The starting design is a 94-residue helical minibinder that lays its third helix against an Spx/MgsR family RNA polymerase-binding regulatory protein from Aestuariivirga sp., with helices 2 and 4 extending the interface.

Target sequence: MTIKLYGLSKCSTCQKATGWLDEHEIKHSFSDVKDNPVTKEQVATWSKSLGGWEKMINKAGYTWRGLPPEKTANLTEAKAVALAVANPSLIRRPLIEHKDGSVTVGFSKKIQDLLA

Starting binder sequence: SLKDFLKYDIKEYLEIVKKEFKKLPKEQQKEIKDLIKFFKKNLKSVKTLKELYEAFEEFIVEISELGDDEDEEIKKFVDLIFDIFMELIERFLQ

In silico complex, binder last:
Amino acid sequence: MTIKLYGLSKCSTCQKATGWLDEHEIKHSFSDVKDNPVTKEQVATWSKSLGGWEKMINKAGYTWRGLPPEKTANLTEAKAVALAVANPSLIRRPLIEHKDGSVTVGFSKKIQDLLA
Amino acid sequence: SLKDFLKYDIKEYLEIVKKEFKKLPKEQQKEIKDLIKFFKKNLKSVKTLKELYEAFEEFIVEISELGDDEDEEIKKFVDLIFDIFMELIERFLQ
Repeated sequence: MTIKLYGLSKCSTCQKATGWLDEHEIKHSFSDVKDNPVTKEQVATWSKSLGGWEKMINKAGYTWRGLPPEKTANLTEAKAVALAVANPSLIRRPLIEHKDGSVTVGFSKKIQDLLA
Repeated sequence: SLKDFLKYDIKEYLEIVKKEFKKLPKEQQKEIKDLIKFFKKNLKSVKTLKELYEAFEEFIVEISELGDDEDEEIKKFVDLIFDIFMELIERFLQ
């Protein structure tokens, strides 16, 4: 099984991650979520693996802050998944599907140690 | 114009960002300096307002990820620099 990364090609952390994996000769694939739309099933699985939508969605950016309050109020998992499918830039990046089926977000030293 | 915003207002904005990040731990300051370089690189290809917002979104999101969920100082910093950017773009668009 290969490691699968999801994110945006212009994200510096995504570039750092793919470059690091290349340097360490670790097999992986990268999917840009604007070019390759994510599915409801993928996003639901990622949210569950991460421990809930709040672990998957970044609220800091322009996209989240621009959503009407009714769209972000009282989010359930189903609502949050639908929101992330419609607005994939909300998904924390890089989202990494590891060989064992586990999911992480970001590219911290802890994640690098896991992959080494 | 968008050209003038990219030439003059972005410079003003980034000087404010550098001043405000002095309140953060030195490692975060170093990382934000790198993110500023990356943001400036992304801005070179910006031709539309949509592209400007996309570049800014990457910048602000990457900074927000420098702290964990309990890092209130990075959250305050992110909110501040987001608000300043939006104020500058609103002024420009009016």

All structures and outcomes here are computed predictions, and none has been checked by experiment.

On helix 3, the binder's Glu57 hydrogen bonds to target Tyr62, Thr63 and Ser89, and its Glu62 to target Ser12 and Thr13. Binder Glu54, Glu58 and Glu65 form salt bridges with target Lys34, Arg93 and Arg92, respectively. From helix 2, binder Phe38 rests against the region around target Cys11, while binder Tyr53, Phe82 and Met86 gather around target Tyr62. Each design edits the best binder so far, called the parent, and is compared with it.

## Design 1: positions 35 and 38

What happens when helix 2 takes Leu35 to Ser and Phe38 to Trp?

Result: The design ranks worse. Phe38 lies against target Lys10, Cys11, Ser12 and Gln15, whereas the larger Trp leaves Lys10 and Cys11 for Lys16. Ser35 gives up a faint touch on target Ser12. New salt bridges reach target Lys16, but binder Glu62 loses part of its hold on Ser12, which may outweigh them.

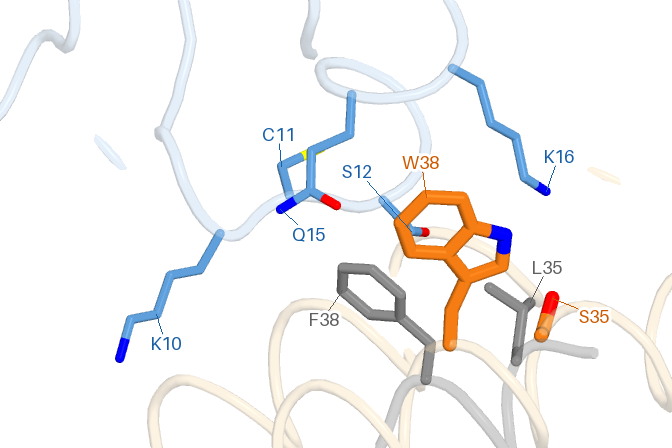
Phe38 to Trp and Leu35 to Ser, with old side chains in gray, new ones in orange, and target Lys10, Cys11, Ser12, Gln15 and Lys16 in blue. Only one of the repeated predictions is pictured each time, with dashes for its possible hydrogen bonds; the discussion ignores those that don't recur across predictions.

## Design 2: positions 62 and 82

How does the binder fare with Glu62 to Ala in helix 3 and Phe82 to Gln in helix 4?

Result: It is a far poorer predicted binder. Ala cannot replace the hydrogen bonds from Glu62 to the backbone and side chains of target Ser12 and Thr13. Gln82 keeps contact with target Arg65 and bonds to the backbone of Ala60, but loses the packing against Tyr62. Either loss could contribute.

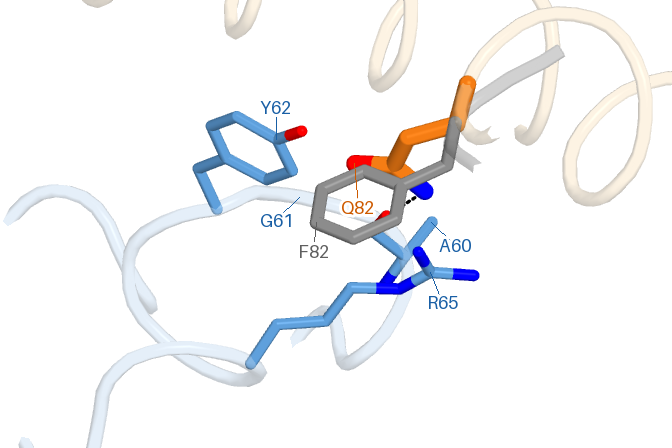
Phe82 to Gln beside target Ala60, Gly61, Tyr62 and Arg65.

## Design 3: positions 65 and 82

What follows from Glu65 to Lys in helix 3, together with Phe82 to Trp?

Result: The pair is predicted to destabilize the complex greatly. In the parent, Glu65 engages target Asn58 and Arg92, and Phe82 leans on target Tyr62 and Arg65. The edited binder cannot be placed reliably, so its contacts are unknown. Repulsion from Arg92 and crowding by Trp are both plausible.

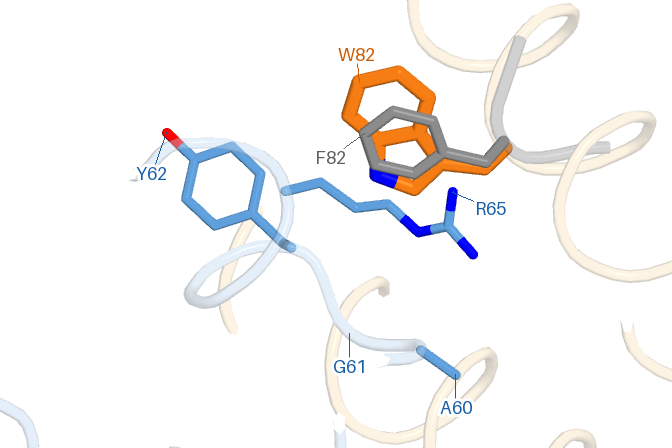
Phe82 to Trp, shown with target Ala60, Gly61, Tyr62 and Arg65.

## Design 4: positions 10 and 82

What is the effect of Ile10 to Val in helix 1 with Phe82 to Tyr?

Result: This design ranks better and becomes the parent. Binder position 10 has no lasting contact with the target in either form. Tyr82 keeps an aromatic ring against target Tyr62 and Arg65, with no new partner evident for its hydroxyl. The contacts do not explain the gain.

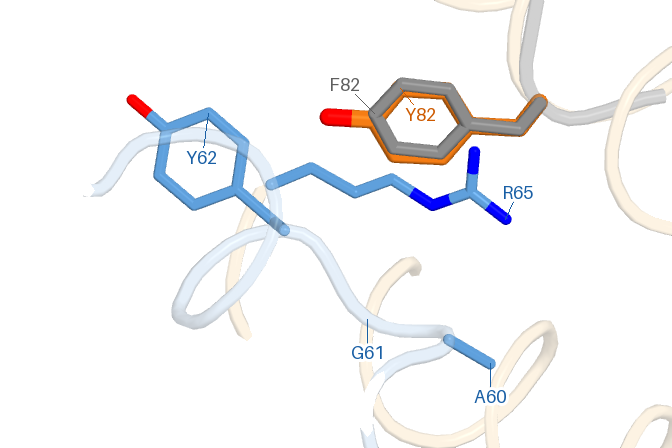
Phe82 to Tyr next to target Tyr62 and Arg65.

## Design 5: position 62

How does Glu62 to Ile compare with the parent?

Result: The design is expected to be a much weaker binder. Ile only grazes target Ser12 and Thr13, where Glu makes hydrogen bonds. Binder Phe38 also loses much of its packing, and a new bond from binder Glu58 to the Ser12 backbone does not compensate. This polar site appears to need a hydrogen bond acceptor.

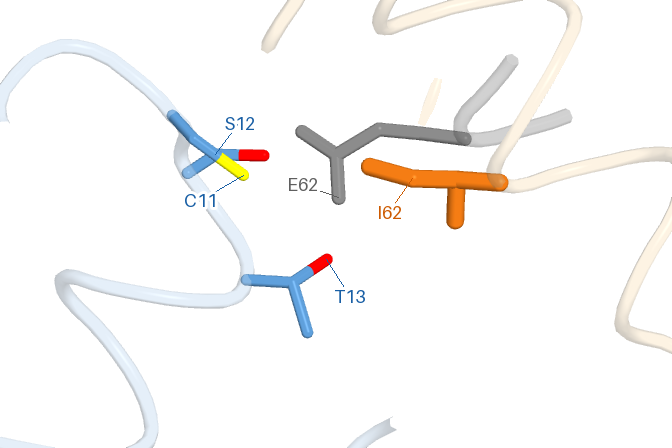
Glu62 to Ile beside target Cys11, Ser12 and Thr13.

## Design 6: positions 38 and 58

What comes of Phe38 to His, paired with Glu58 to Ile in helix 3?

Result: The pair is predicted to be beneficial, and both edits carry forward. His38 packs less widely than Phe but hydrogen bonds to the backbone of target Lys10 and Ser12. Ile58 gives up the salt bridge to target Arg93 and extends its packing from Cys11 to Leu8 and Lys10. Binder Asn42 and Glu62 gain contacts nearby. Backbone bonding, nonpolar burial or both may account for the improvement.

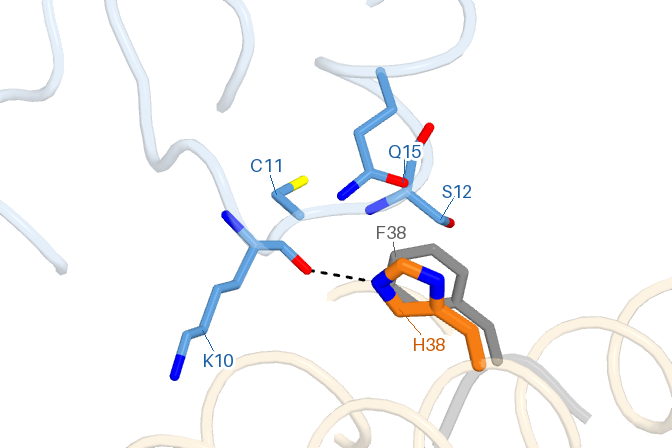
Phe38 to His with target Lys10, Cys11, Ser12 and Gln15.

## Design 7: position 73

What does Glu73 to Lys in helix 4 do?

Result: The edit is predicted to be neutral, and the parent stays. Neither side chain holds a contact with the target, which probably explains why reversing the charge matters so little.

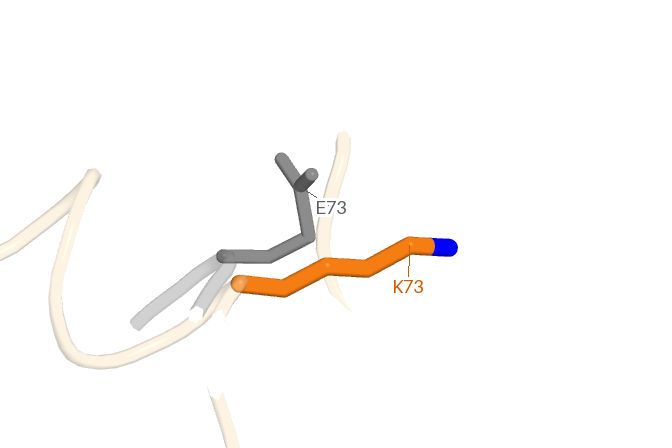
Glu73 to Lys, with no target residue near enough to draw.

## Design 8: positions 58 and 78

How does the design fare with Ile58 to Met and, in helix 4, Val78 to Leu?

Result: It ranks far worse. Met58 still meets target Lys10 and Cys11 but loses Leu8, while position 78 stays at the fringe near target Arg65. Binder Asn42 stops packing against target Lys10, and binder Glu62 loses a bond to Ser12. The branched Ile may fit better than flexible Met, though Leu78 could share the blame.

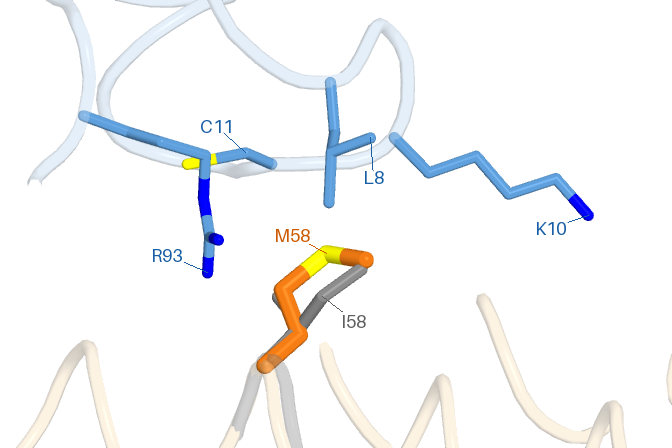
Ile58 to Met among target Leu8, Lys10, Cys11 and Arg93.

## Design 9: positions 53 and 57

What happens with Tyr53 to Gln and Glu57 to Thr, both in helix 3?

Result: Together they are predicted to be strongly deleterious. Gln53 loses the ring's contact with target Tyr62. Thr57 merely brushes target Gly61 and Tyr62, without Glu's hydrogen bonds to Tyr62, Thr63 and Ser89. Stripping both packing and bonding from one patch likely explains the large drop.

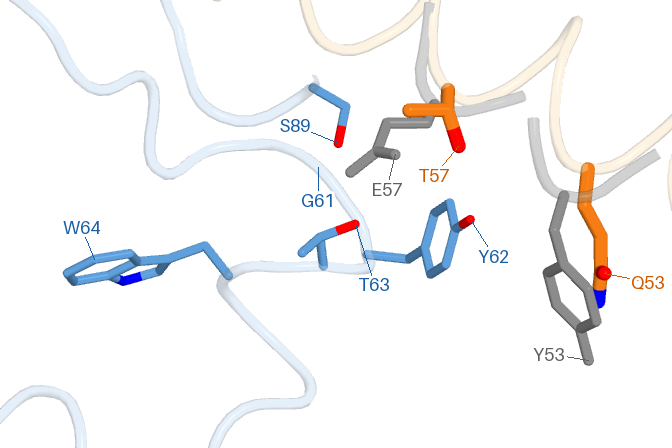
Glu57 to Thr and Tyr53 to Gln near target Gly61, Tyr62, Thr63 and Ser89.

## Design 10: position 86

What is the effect of Met86 to Pro in helix 4?

Result: The design is a poorer predicted binder. Met rests against target Tyr62, and Pro does not keep that contact. Proline also lacks the backbone NH that a helix uses, so it may disturb helix 4.

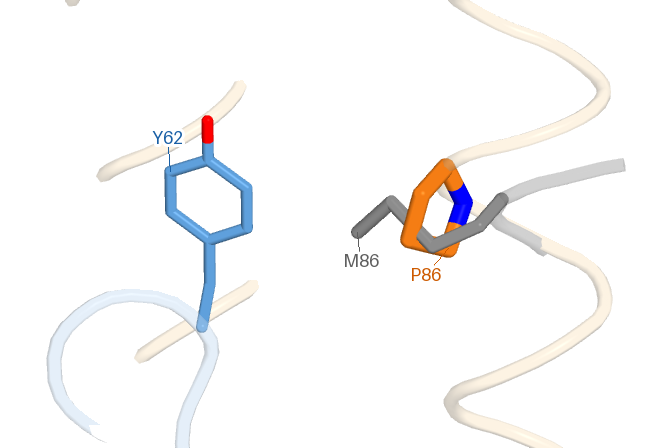
Met86 to Pro with target Tyr62.

## Design 11: position 57

How does Glu57 to Asp compare with the parent?

Result: The edit is predicted to stabilize the complex and joins the parent. Asp keeps the hydrogen bonds to the target's Tyr62 backbone and its Thr63 and Ser89 side chains. It gives up the Thr63 backbone bond and some packing, while binder Ile60 now meets target Gly61. The shorter acid may let helix 3 settle closer.

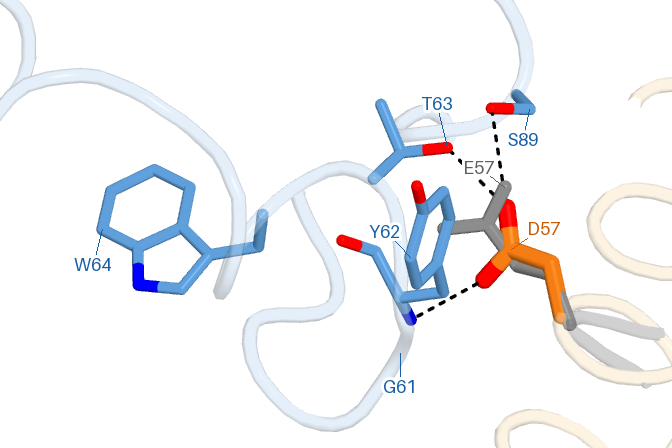
Glu57 to Asp beside target Gly61, Tyr62, Thr63 and Ser89.

## Design 12: position 60

What does Ile60 to Val in helix 3 do?

Result: The design ranks about the same, so Ile stays. Both branched side chains lie against target Gly61, suggesting that the extra carbon of Ile adds little.

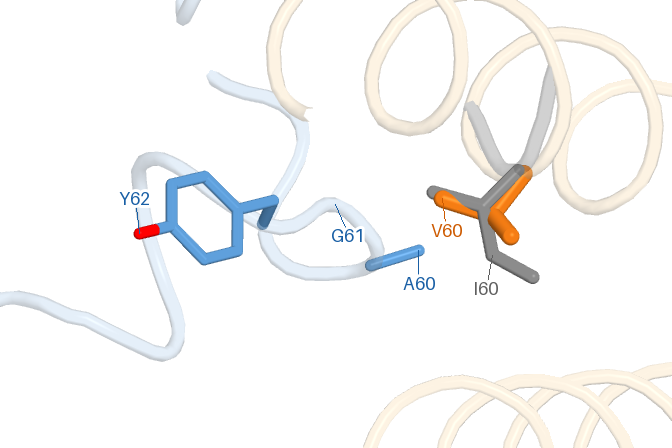
Ile60 to Val near target Ala60, Gly61 and Tyr62.

## Design 13: positions 58 and 60

What follows from Ile58 to His with Ile60 to Gln?

Result: A much weaker binder is expected. His58 retains target Leu8 but loses Lys10 and Cys11. Gln60 stays on target Gly61 and adds a bond to the Tyr62 backbone, while binder His38 trades its Ser12 backbone bond for other contacts. As with Met58, incomplete coverage of the Leu8 patch is a possible cause, but neither edit is isolated.

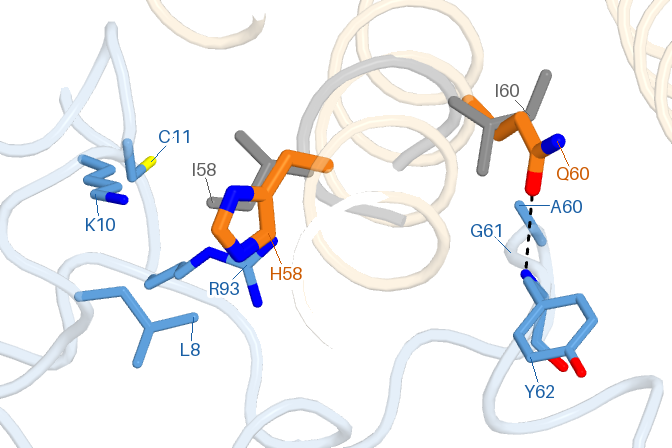
Ile58 to His and Ile60 to Gln with target Leu8, Lys10, Cys11, Gly61 and Tyr62.

## Design 14: positions 57 and 86

How does the binder respond to Asp57 to Asn and Met86 to Gln?

Result: It becomes a far poorer predicted binder. Asn57 still bonds to target Tyr62 and Thr63 but loses Ser89. Gln86 replaces Met's packing against target Tyr62 with a hydrogen bond. The missing charge, the missing nonpolar contact or both may be responsible.

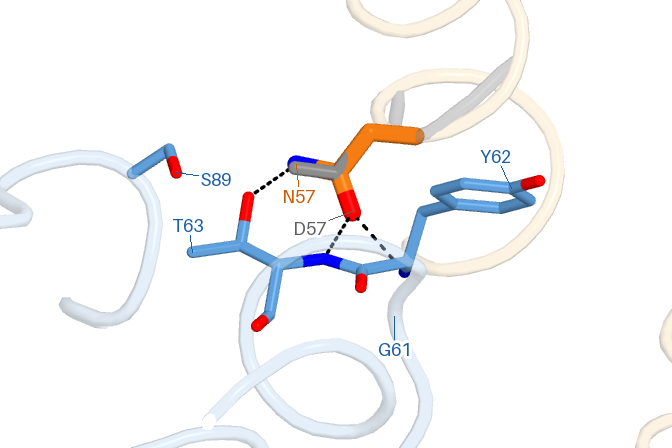
Asp57 to Asn next to target Gly61, Tyr62, Thr63 and Ser89.

## Design 15: positions 57 and 61

What comes of Asp57 to Leu with Val61 to Glu, a turn further along helix 3?

Result: The design ranks far worse. Leu57 drops out of the interface. Glu61 leaves Val's contact with target Asn58, takes over bonding to Tyr62 and Thr63, and pairs with Arg93. The binder shifts, and its Tyr53 comes off target Tyr62. Moving the acid along the helix seems to pull other contacts out of register.

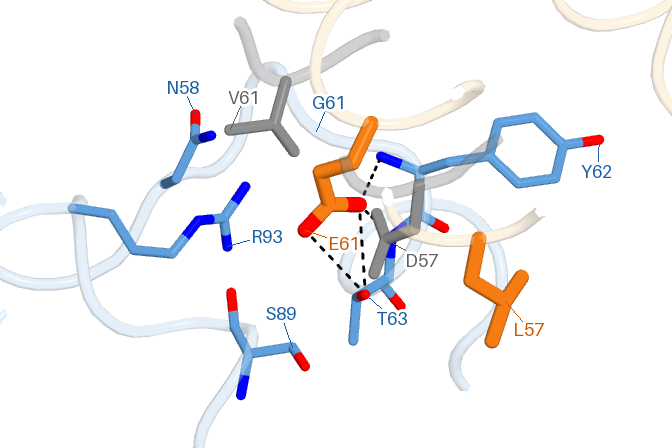
Val61 to Glu and Asp57 to Leu among target Asn58, Tyr62, Thr63, Ser89 and Arg93.

## Design 16: positions 38 and 61

What happens with His38 to Val and Val61 to Gln?

Result: The combination is predicted to be neutral and is not kept. Val38 touches target Ser12 but cannot make the backbone bonds that His does. Gln61 stays against target Asn58 and adds hydrogen bonds to Arg93 and the Ser89 backbone. Gains and losses may cancel, or both may be small.

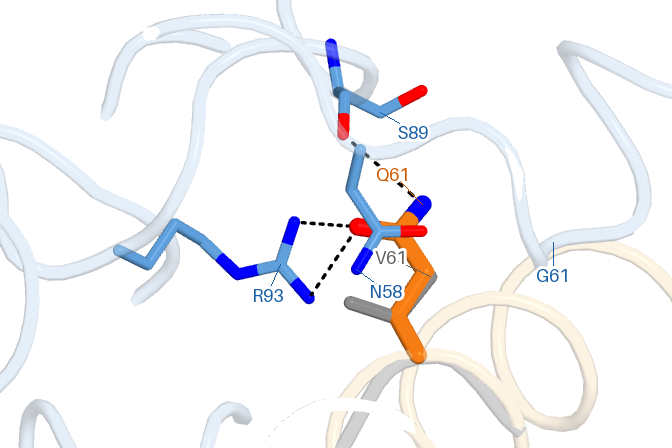
Val61 to Gln beside target Asn58, Gly61, Ser89 and Arg93.

## Design 17: position 61

What is the effect of Val61 to Asp?

Result: The edit is predicted to destabilize the complex. Asp61 exchanges contact with target Asn58 for a salt bridge to Arg93 and a bond to the Tyr62 backbone. Binder Asp57 loses its own bond to that backbone, binder Met86 leaves Tyr62, and binder Glu65 releases target Asn58. The neighboring acids may be competing for one site.

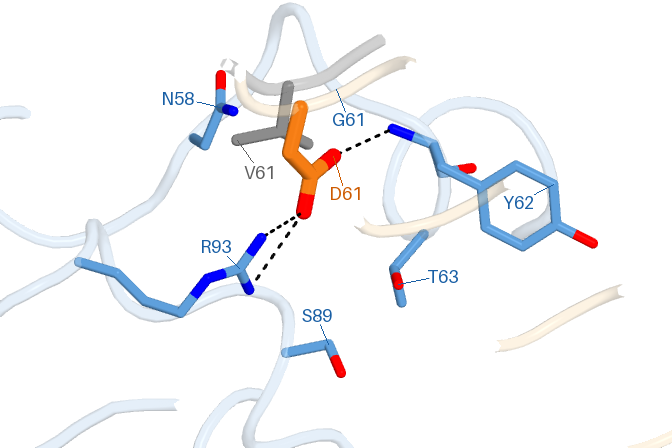
Val61 to Asp with target Asn58, Tyr62, Thr63, Ser89 and Arg93.

## What this target wants

Design 11 is the best overall. It carries Ile10 to Val, Phe38 to His, Glu57 to Asp, Glu58 to Ile and Phe82 to Tyr, ranks far better than the start, and has a confidently predicted interface.

Final binder sequence: SLKDFLKYDVKEYLEIVKKEFKKLPKEQQKEIKDLIKHFKKNLKSVKTLKELYEAFDIFIVEISELGDDEDEEIKKFVDLIYDIFMELIERFLQ

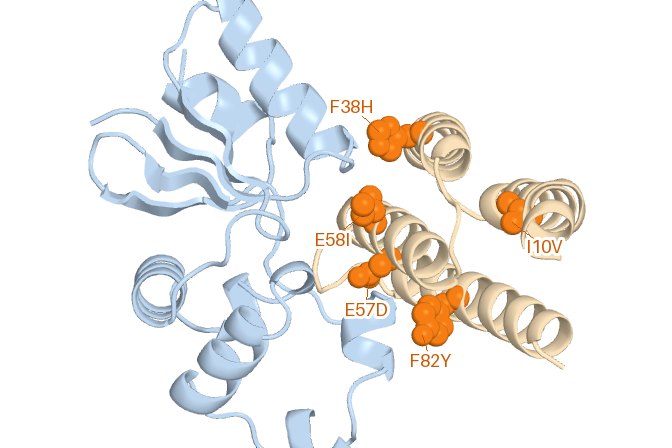
The final complex, with the target in pale blue, the binder in pale orange and side chains that differ from the start as orange spheres.

The predictions favor acids on helix 3 that accept hydrogen bonds from the target's backbone and hydroxyl groups. Binder Glu62 serves target Ser12 and Thr13, and binder position 57, better as Asp than Glu, serves target Tyr62, Thr63 and Ser89. Beside them, the favored pairing is a branched, nonpolar Ile58 over target Leu8, Lys10 and Cys11, with binder His38 bonding to the nearby backbone.

Around target Tyr62, the predictions favor aromatic and nonpolar packing from binder Tyr53, Tyr82 and Met86. The best design also keeps salt bridges from binder Glu54, Glu65 and Asp79 to target Lys34, Arg92 and Arg65, though their individual worth is untested. Val at binder position 60 and Lys at 73 are tolerated.

The predictions argue against a nonpolar residue at binder position 62, an added acid at 61 and proline at 86. On the less direct evidence of paired edits, they also disfavor removing the acid at 57, Met or His at 58, Trp at 38, Lys at 65, and Gln in place of the side chains that surround target Tyr62. A new hydrogen bond or salt bridge is not expected to help by default, since its value depends on which existing contacts survive.